The target is a bacterial cupin 2 conserved barrel domain protein. Its site consists of β-strands and adjoining loops, which offer backbone edges for pairing and a mix of nonpolar and polar side chains.

Target sequence: MQSFGKVWLFTVAESSWKSPSGTLVAKLGPLTTQTGVKYEAVYMQSIFSPGMTAPLHTHSGMEAFYTLTGDTCLETSEGVTKARGPGNAVLVQGGLPMLLMATGKEKRRGVVLILHDVAKPPTTLNPEWKPKGLCVP

The starting design is an 80-residue minibinder: MKFIVKIEVDLKKKTLKVDTTFEPDEESAGKQSIEFVEVDLDEPPSVILDVLERLIEASKDKEQKEKLKKVLEKVKEALK

Predicted structure:
Amino acid sequence: MQSFGKVWLFTVAESSWKSPSGTLVAKLGPLTTQTGVKYEAVYMQSIFSPGMTAPLHTHSGMEAFYTLTGDTCLETSEGVTKARGPGNAVLVQGGLPMLLMATGKEKRRGVVLILHDVAKPPTTLNPEWKPKGLCVP
Amino acid sequence: MKFIVKIEVDLKKKTLKVDTTFEPDEESAGKQSIEFVEVDLDEPPSVILDVLERLIEASKDKEQKEKLKKVLEKVKEALK
């Protein structure tokens, strides 16, 4: 499946790195990586109909997502972030419980990179956390 | 410098995943950023190859260089 007829390059590198070509659509950082932790990256695509949410969860590392279409509302324990596609990217630091909701009238399509400690699962369900209801369909 | 490269290429509705792992040291921890880069499918495949060749040149770790060279060959095969 192609995303807008494009190839996607995801690079986790020192902040001075710059891709020699292609179109930079987002640069997110600095990341909260820790000395002595071995990391790997997981790529995912997601499609939500309006009003749908991902299960409540946390990441042992970081999640970066870029919204291609539709509207994203992200609630964490630290507050709410809204992102309308195209052109918006969000970085979620590790350990924060999160609710990701598609809002608006379009299907929300996004690409996601999760950078996690290889010794831990990239995603852990956290149904005990209760969002404050800051995201509204 | 050690780094992670993740490349997703949707050729014929298949995704090519290319991963490495990395472990930051005291000097590099907390200094990474993530870039999301779009490449038009109409552009020459050499754009992706140029990125990989530059990453191979930038790596100072012999093991990482060899993994990246293998990745480069896989991408060449997938893009022909």

All structures and outcomes here are computed, and none is measured. Each candidate edits the working design, the best binder so far, and is compared with it.

The valine 18 to glutamine variant probably binds more strongly. On the binder's second strand, valine has no stable partner, whereas glutamine hydrogen-bonds to the backbone of target Phe10 and rests against Tyr43. Its longer reach and polar tip plausibly explain the gain. The edit is kept.

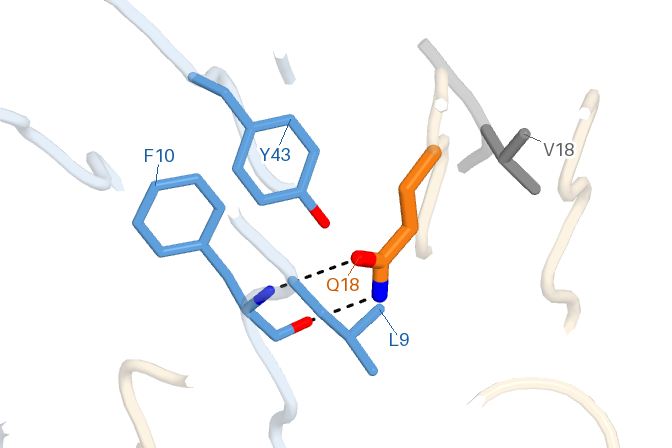
Valine 18 (gray) to glutamine (orange), with target Leu9, Phe10 and Tyr43 in blue. These views use one predicted model apiece and draw its polar contacts as dashes; the text follows the consensus of the predictions, so the two can differ.

In this binder, serine 28 to asparagine with arginine 54 to glutamine does not appreciably alter predicted binding. The loop asparagine only grazes target Glu14 and Thr33. On the helix, glutamine retains arginine's contact with target Trp17 and adds Thr11 and a hydrogen bond to the Val12 backbone, without evident benefit. Neither edit is kept.

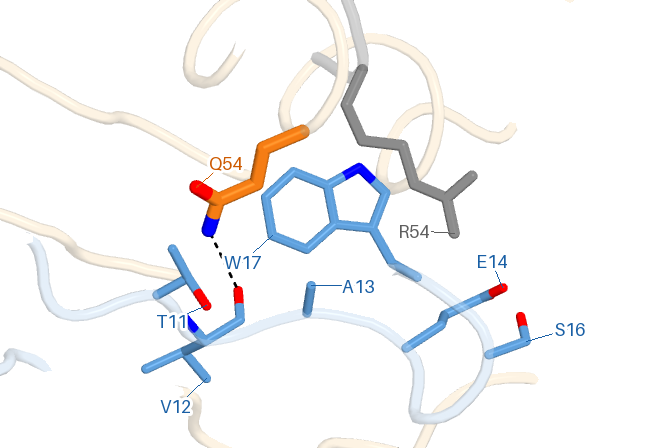
Arginine 54 to glutamine, with target Thr11, Val12 and Trp17.

With valine 37 to leucine and arginine 54 to serine, modelled binding far surpasses that of the working design. On the third strand, leucine preserves the backbone pairing with target Leu9 and trades contact with Gly22 for Leu9, Ser19 and Leu24, perhaps filling this largely nonpolar space better. The binder's Ser54 hydrogen-bonds to target Trp17 and touches Pro20. Both edits carry forward.

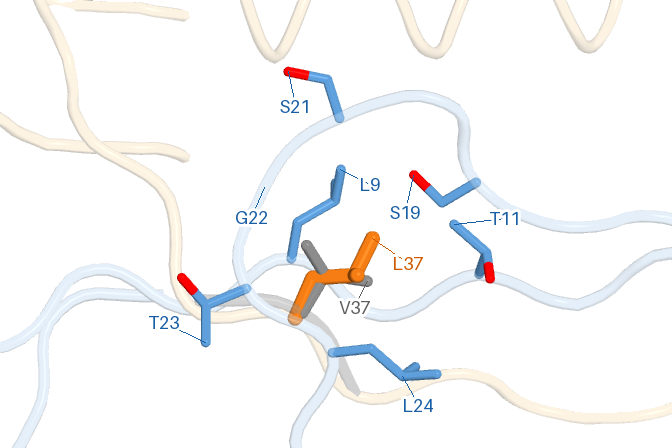
Valine 37 to leucine, with target Leu9, Ser19, Gly22 and Leu24.

Returning leucine 37 to valine gives a large predicted loss relative to the working design. The shorter side chain still reaches target Leu24 but no longer nestles against Leu9 or Ser19. Because the binder retains Ser54, this comparison shows that leucine matters in its own right. Leucine stays.

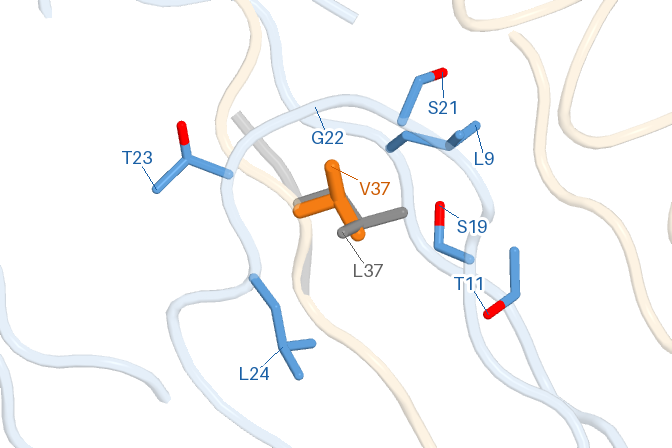
Leucine 37 to valine, with target Leu9, Ser19 and Leu24.

When phenylalanine 36 to leucine and glutamate 38 to arginine are applied to the third strand, binding should weaken sharply. The phenyl ring occupies a hydrophobic target pocket, where leucine retains Phe10 and Tyr66 but loses Ala64, Phe65, Val111 and Leu113. Arginine replaces a salt bridge to target Lys6 with a like charge. Either could be responsible, and both are dropped.

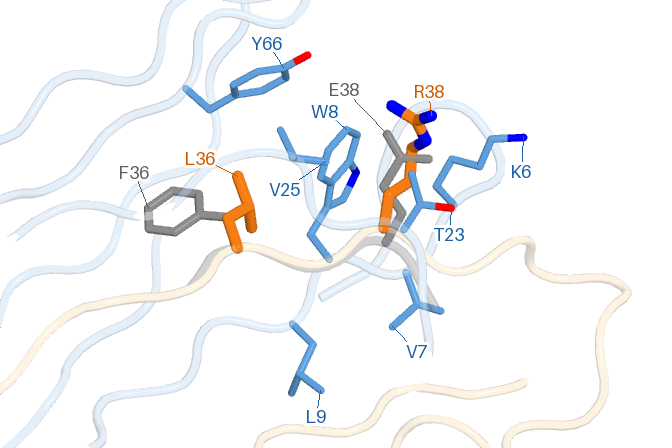
Phenylalanine 36 to leucine and glutamate 38 to arginine, with target Lys6, Trp8, Val25 and Tyr66.

Leucine 37 to tyrosine is expected to weaken binding greatly. The ring keeps target Leu9 and Leu24 and reaches Thr11 and Pro20, but the binder's nearby Glu35 loses hydrogen bonds to target Thr11 and the Ser19 backbone. Given the valine result, this space seems to suit an intermediate size. Leucine is retained.

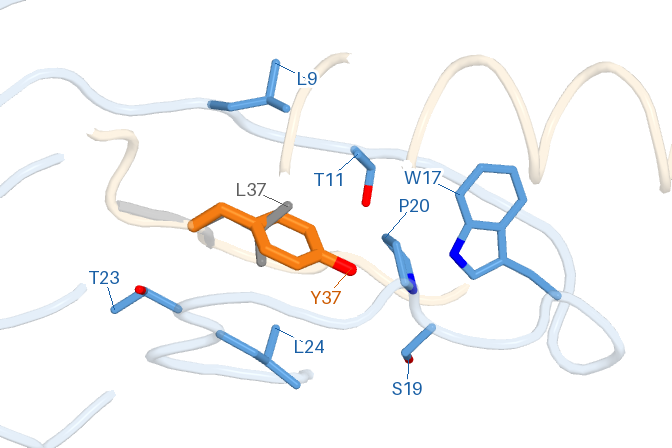
Leucine 37 to tyrosine, with target Leu9, Thr11, Pro20 and Leu24.

The glutamate 35 to aspartate variant probably binds much less strongly. This third-strand residue keeps its salt bridge to target Lys27, yet loses contact with Trp17 and the hydrogen bond to the Ser19 backbone. Charge alone appears insufficient without glutamate's reach, and the edit is dropped.

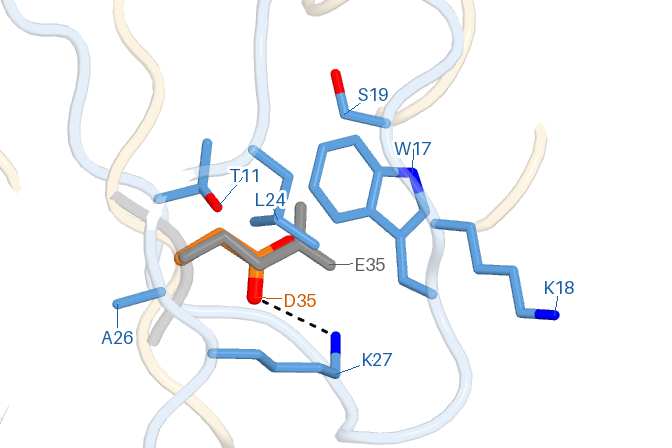
Glutamate 35 to aspartate, with target Trp17, Ser19 and Lys27.

In this binder, valine 5 to tyrosine with valine 51 to tyrosine boosts predicted binding. Position 5 on the first strand, previously unengaged, now hydrogen-bonds to the backbone of target Val12. The helix tyrosine keeps valine's contacts with target Leu9 and Trp17 while also touching and hydrogen-bonding to Thr11. Both carry forward, with their separate contributions unresolved.

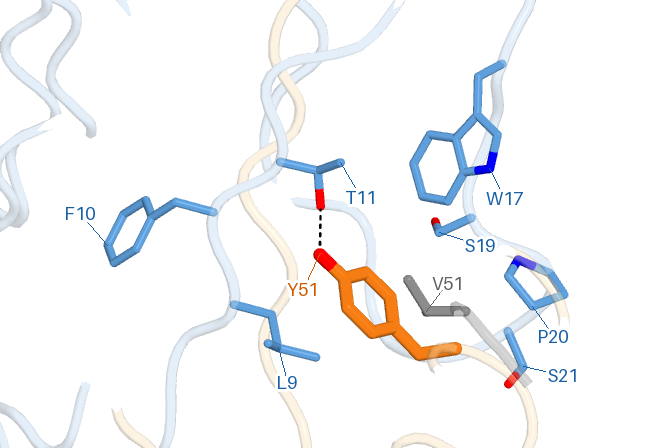
Valine 51 to tyrosine, with target Leu9, Thr11 and Trp17.

With isoleucine 34 to valine and tyrosine 51 to leucine, computed binding trails far behind that of the working design. On the third strand, valine keeps the pairing with target Leu28 and touches additional nonpolar residues. Leucine retains only target Trp17, giving up Leu9 and Thr11. That suggests the helix edit is costly, although it is not isolated. Neither is kept.

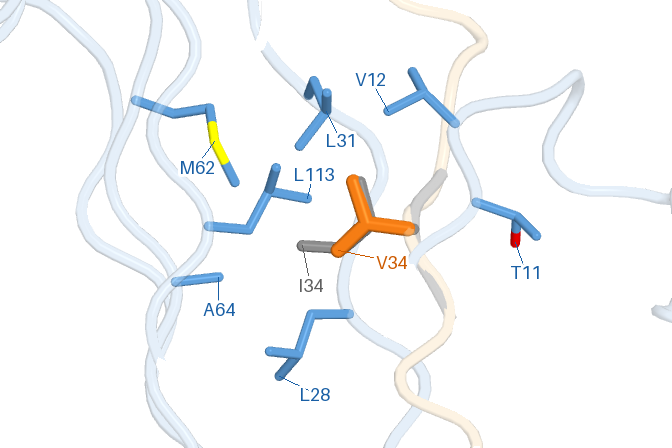
Isoleucine 34 to valine, with target Val12, Leu28, Leu31, Met62 and Leu113.

For glutamine 18 to tyrosine with tyrosine 51 to glutamine, the predicted result is a large loss in binding. Position 18 loses its hold on target Leu9, Phe10 and Tyr43, perhaps because a rigid ring fits poorly. The binder's Gln51 finds a hydrogen bond to target Ser19 but leaves Leu9 and Thr11. Both edits are set aside.

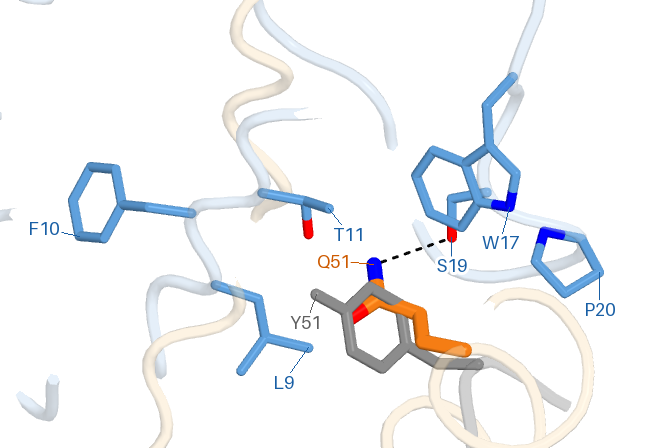
Tyrosine 51 to glutamine, with target Leu9, Thr11, Trp17 and Ser19.

When serine 54 to aspartate and leucine 55 to tryptophan are applied to the helix, binding should weaken substantially. Aspartate stays against target Pro20 but lacks serine's hydrogen bond to Trp17, and the new tryptophan loses leucine's contact with that same ring. Releasing target Trp17 is a plausible cause. The working design stands.

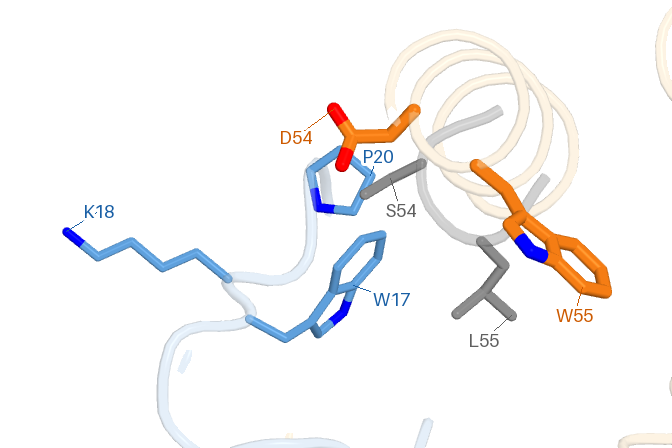
Serine 54 to aspartate and leucine 55 to tryptophan, with target Trp17, Lys18 and Pro20.

Tyrosine 5 to phenylalanine with threonine 21 to isoleucine is expected to weaken binding markedly. Removing the tyrosine hydroxyl removes the hydrogen bond to target Val12. On the second strand, isoleucine keeps target Glu40 and adds Lys38, placing a nonpolar group against charged residues. Either change may hurt, and neither is kept.

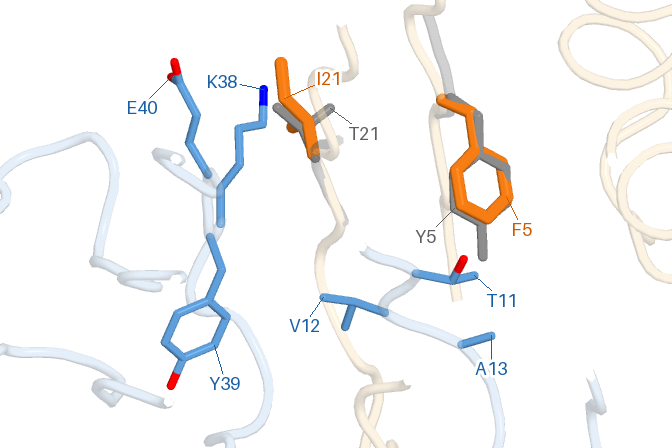
Threonine 21 to isoleucine and tyrosine 5 to phenylalanine, with target Val12, Lys38 and Glu40.

The variant with threonine 15 to asparagine and leucine 16 to lysine probably binds far less strongly. Both second-strand positions disengage, losing contact with target Gln2, backbone pairing with Met1 and packing against Leu9. A charge may be poorly tolerated beside that nonpolar side chain, though the edits are not separated. Both are dropped.

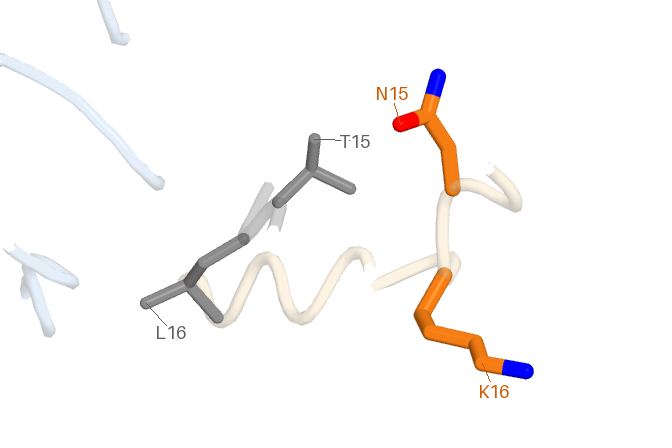
Leucine 16 to lysine and threonine 15 to asparagine, with the old binder laid onto the new pose and no target residue close enough to draw.

In this binder, serine 33 to valine reduces predicted binding. The third strand still pairs with target Ala13, but valine cannot reproduce serine's hydrogen bond to target Ser15. A small polar side chain seems better suited here, so serine stays.

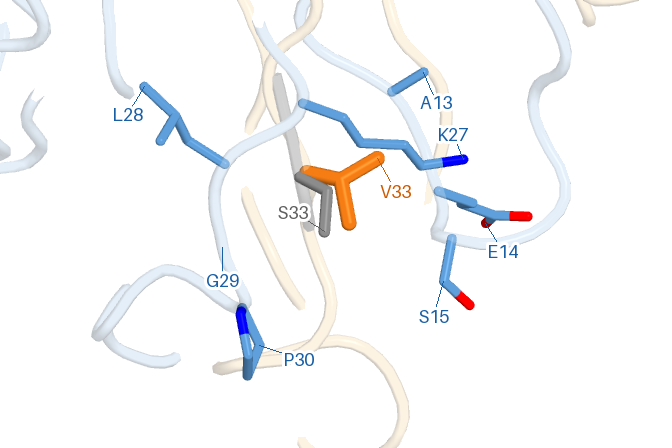
Serine 33 to valine, with target Ala13, Ser15 and Lys27.

Modelled binding by the proline 44 to phenylalanine variant surpasses that of the working design. Proline, early in the helix, makes no lasting contact, while phenylalanine lies against target Val7. Added hydrophobic contact may explain the gain, although bonds around target Gln2 also rearrange. The edit is kept.

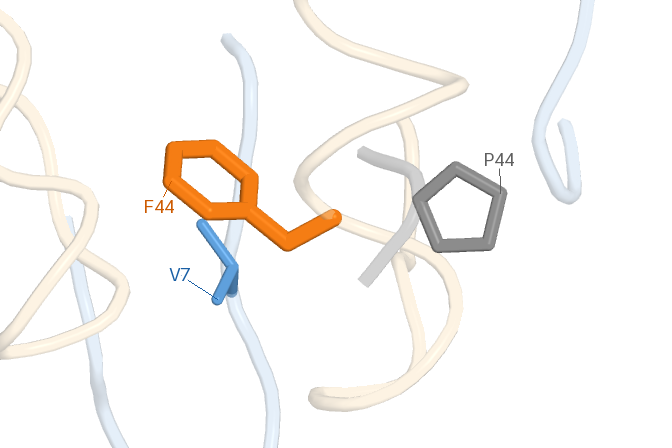
Proline 44 to phenylalanine beside target Val7, with the old binder laid onto the new pose.

For glutamate 38 to isoleucine, the predicted result is about parity with the working design. Both residues pair with the backbone of target Thr23 and touch Lys6, Trp8 and Val25, suggesting that a negative charge is dispensable here. Glutamate remains.

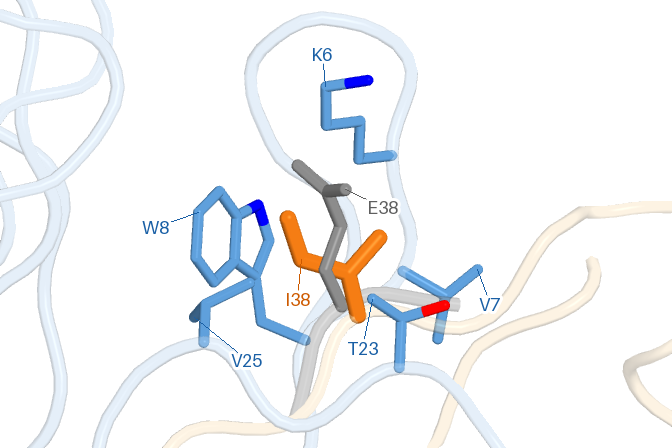
Glutamate 38 to isoleucine, with target Lys6, Trp8, Thr23 and Val25.

When aspartate 25 to threonine is applied, binding should persist essentially unchanged. This loop position hydrogen-bonds to target Thr35 through its own backbone, which either residue can supply. The edit is not adopted.

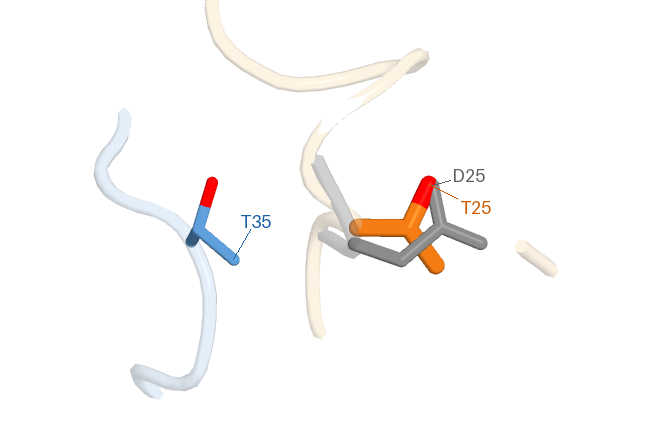
Aspartate 25 to threonine, with target Thr35.

The best design overall is the candidate that introduces Phe44, which also carries Tyr5, Gln18, Leu37, Tyr51 and Ser54. It is predicted to bind far better than the start, and its interface is modelled with confidence.

Final sequence: MKFIYKIEVDLKKKTLKQDTTFEPDEESAGKQSIEFLEVDLDEFPSVILDYLESLIEASKDKEQKEKLKKVLEKVKEALK

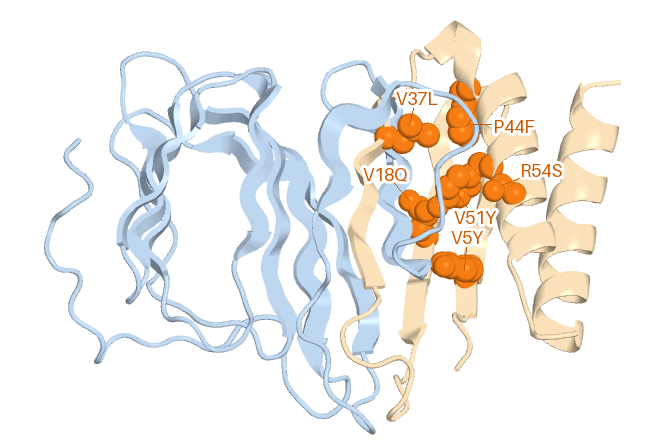
The final complex, with the target pale blue, the binder pale orange and side chains that differ from the start as orange spheres.

The predictions favor a binder that pairs its second and third strands with the target's backbone. Along the third, they favor a small hydrogen-bonding side chain at 33, glutamate's length at 35 and leucine at 37. Elsewhere, they favor glutamine at 18 to reach the backbone of target Phe10, and phenylalanine at 44 to cover target Val7.

Paired edits give less direct support for the binder's Phe36 in the hydrophobic pocket, Leu16 against target Leu9, hydrogen-bonding tyrosines at 5 and 51, and serine and leucine at 54 and 55 beside target Trp17. Binder positions 25 and 38 tolerate threonine and isoleucine, respectively. The predictions argue against removing the hydroxyl at 33, shortening 35, placing valine or tyrosine at 37, and combinations that loosen the helix from target Trp17 or the second strand from the target's N-terminus.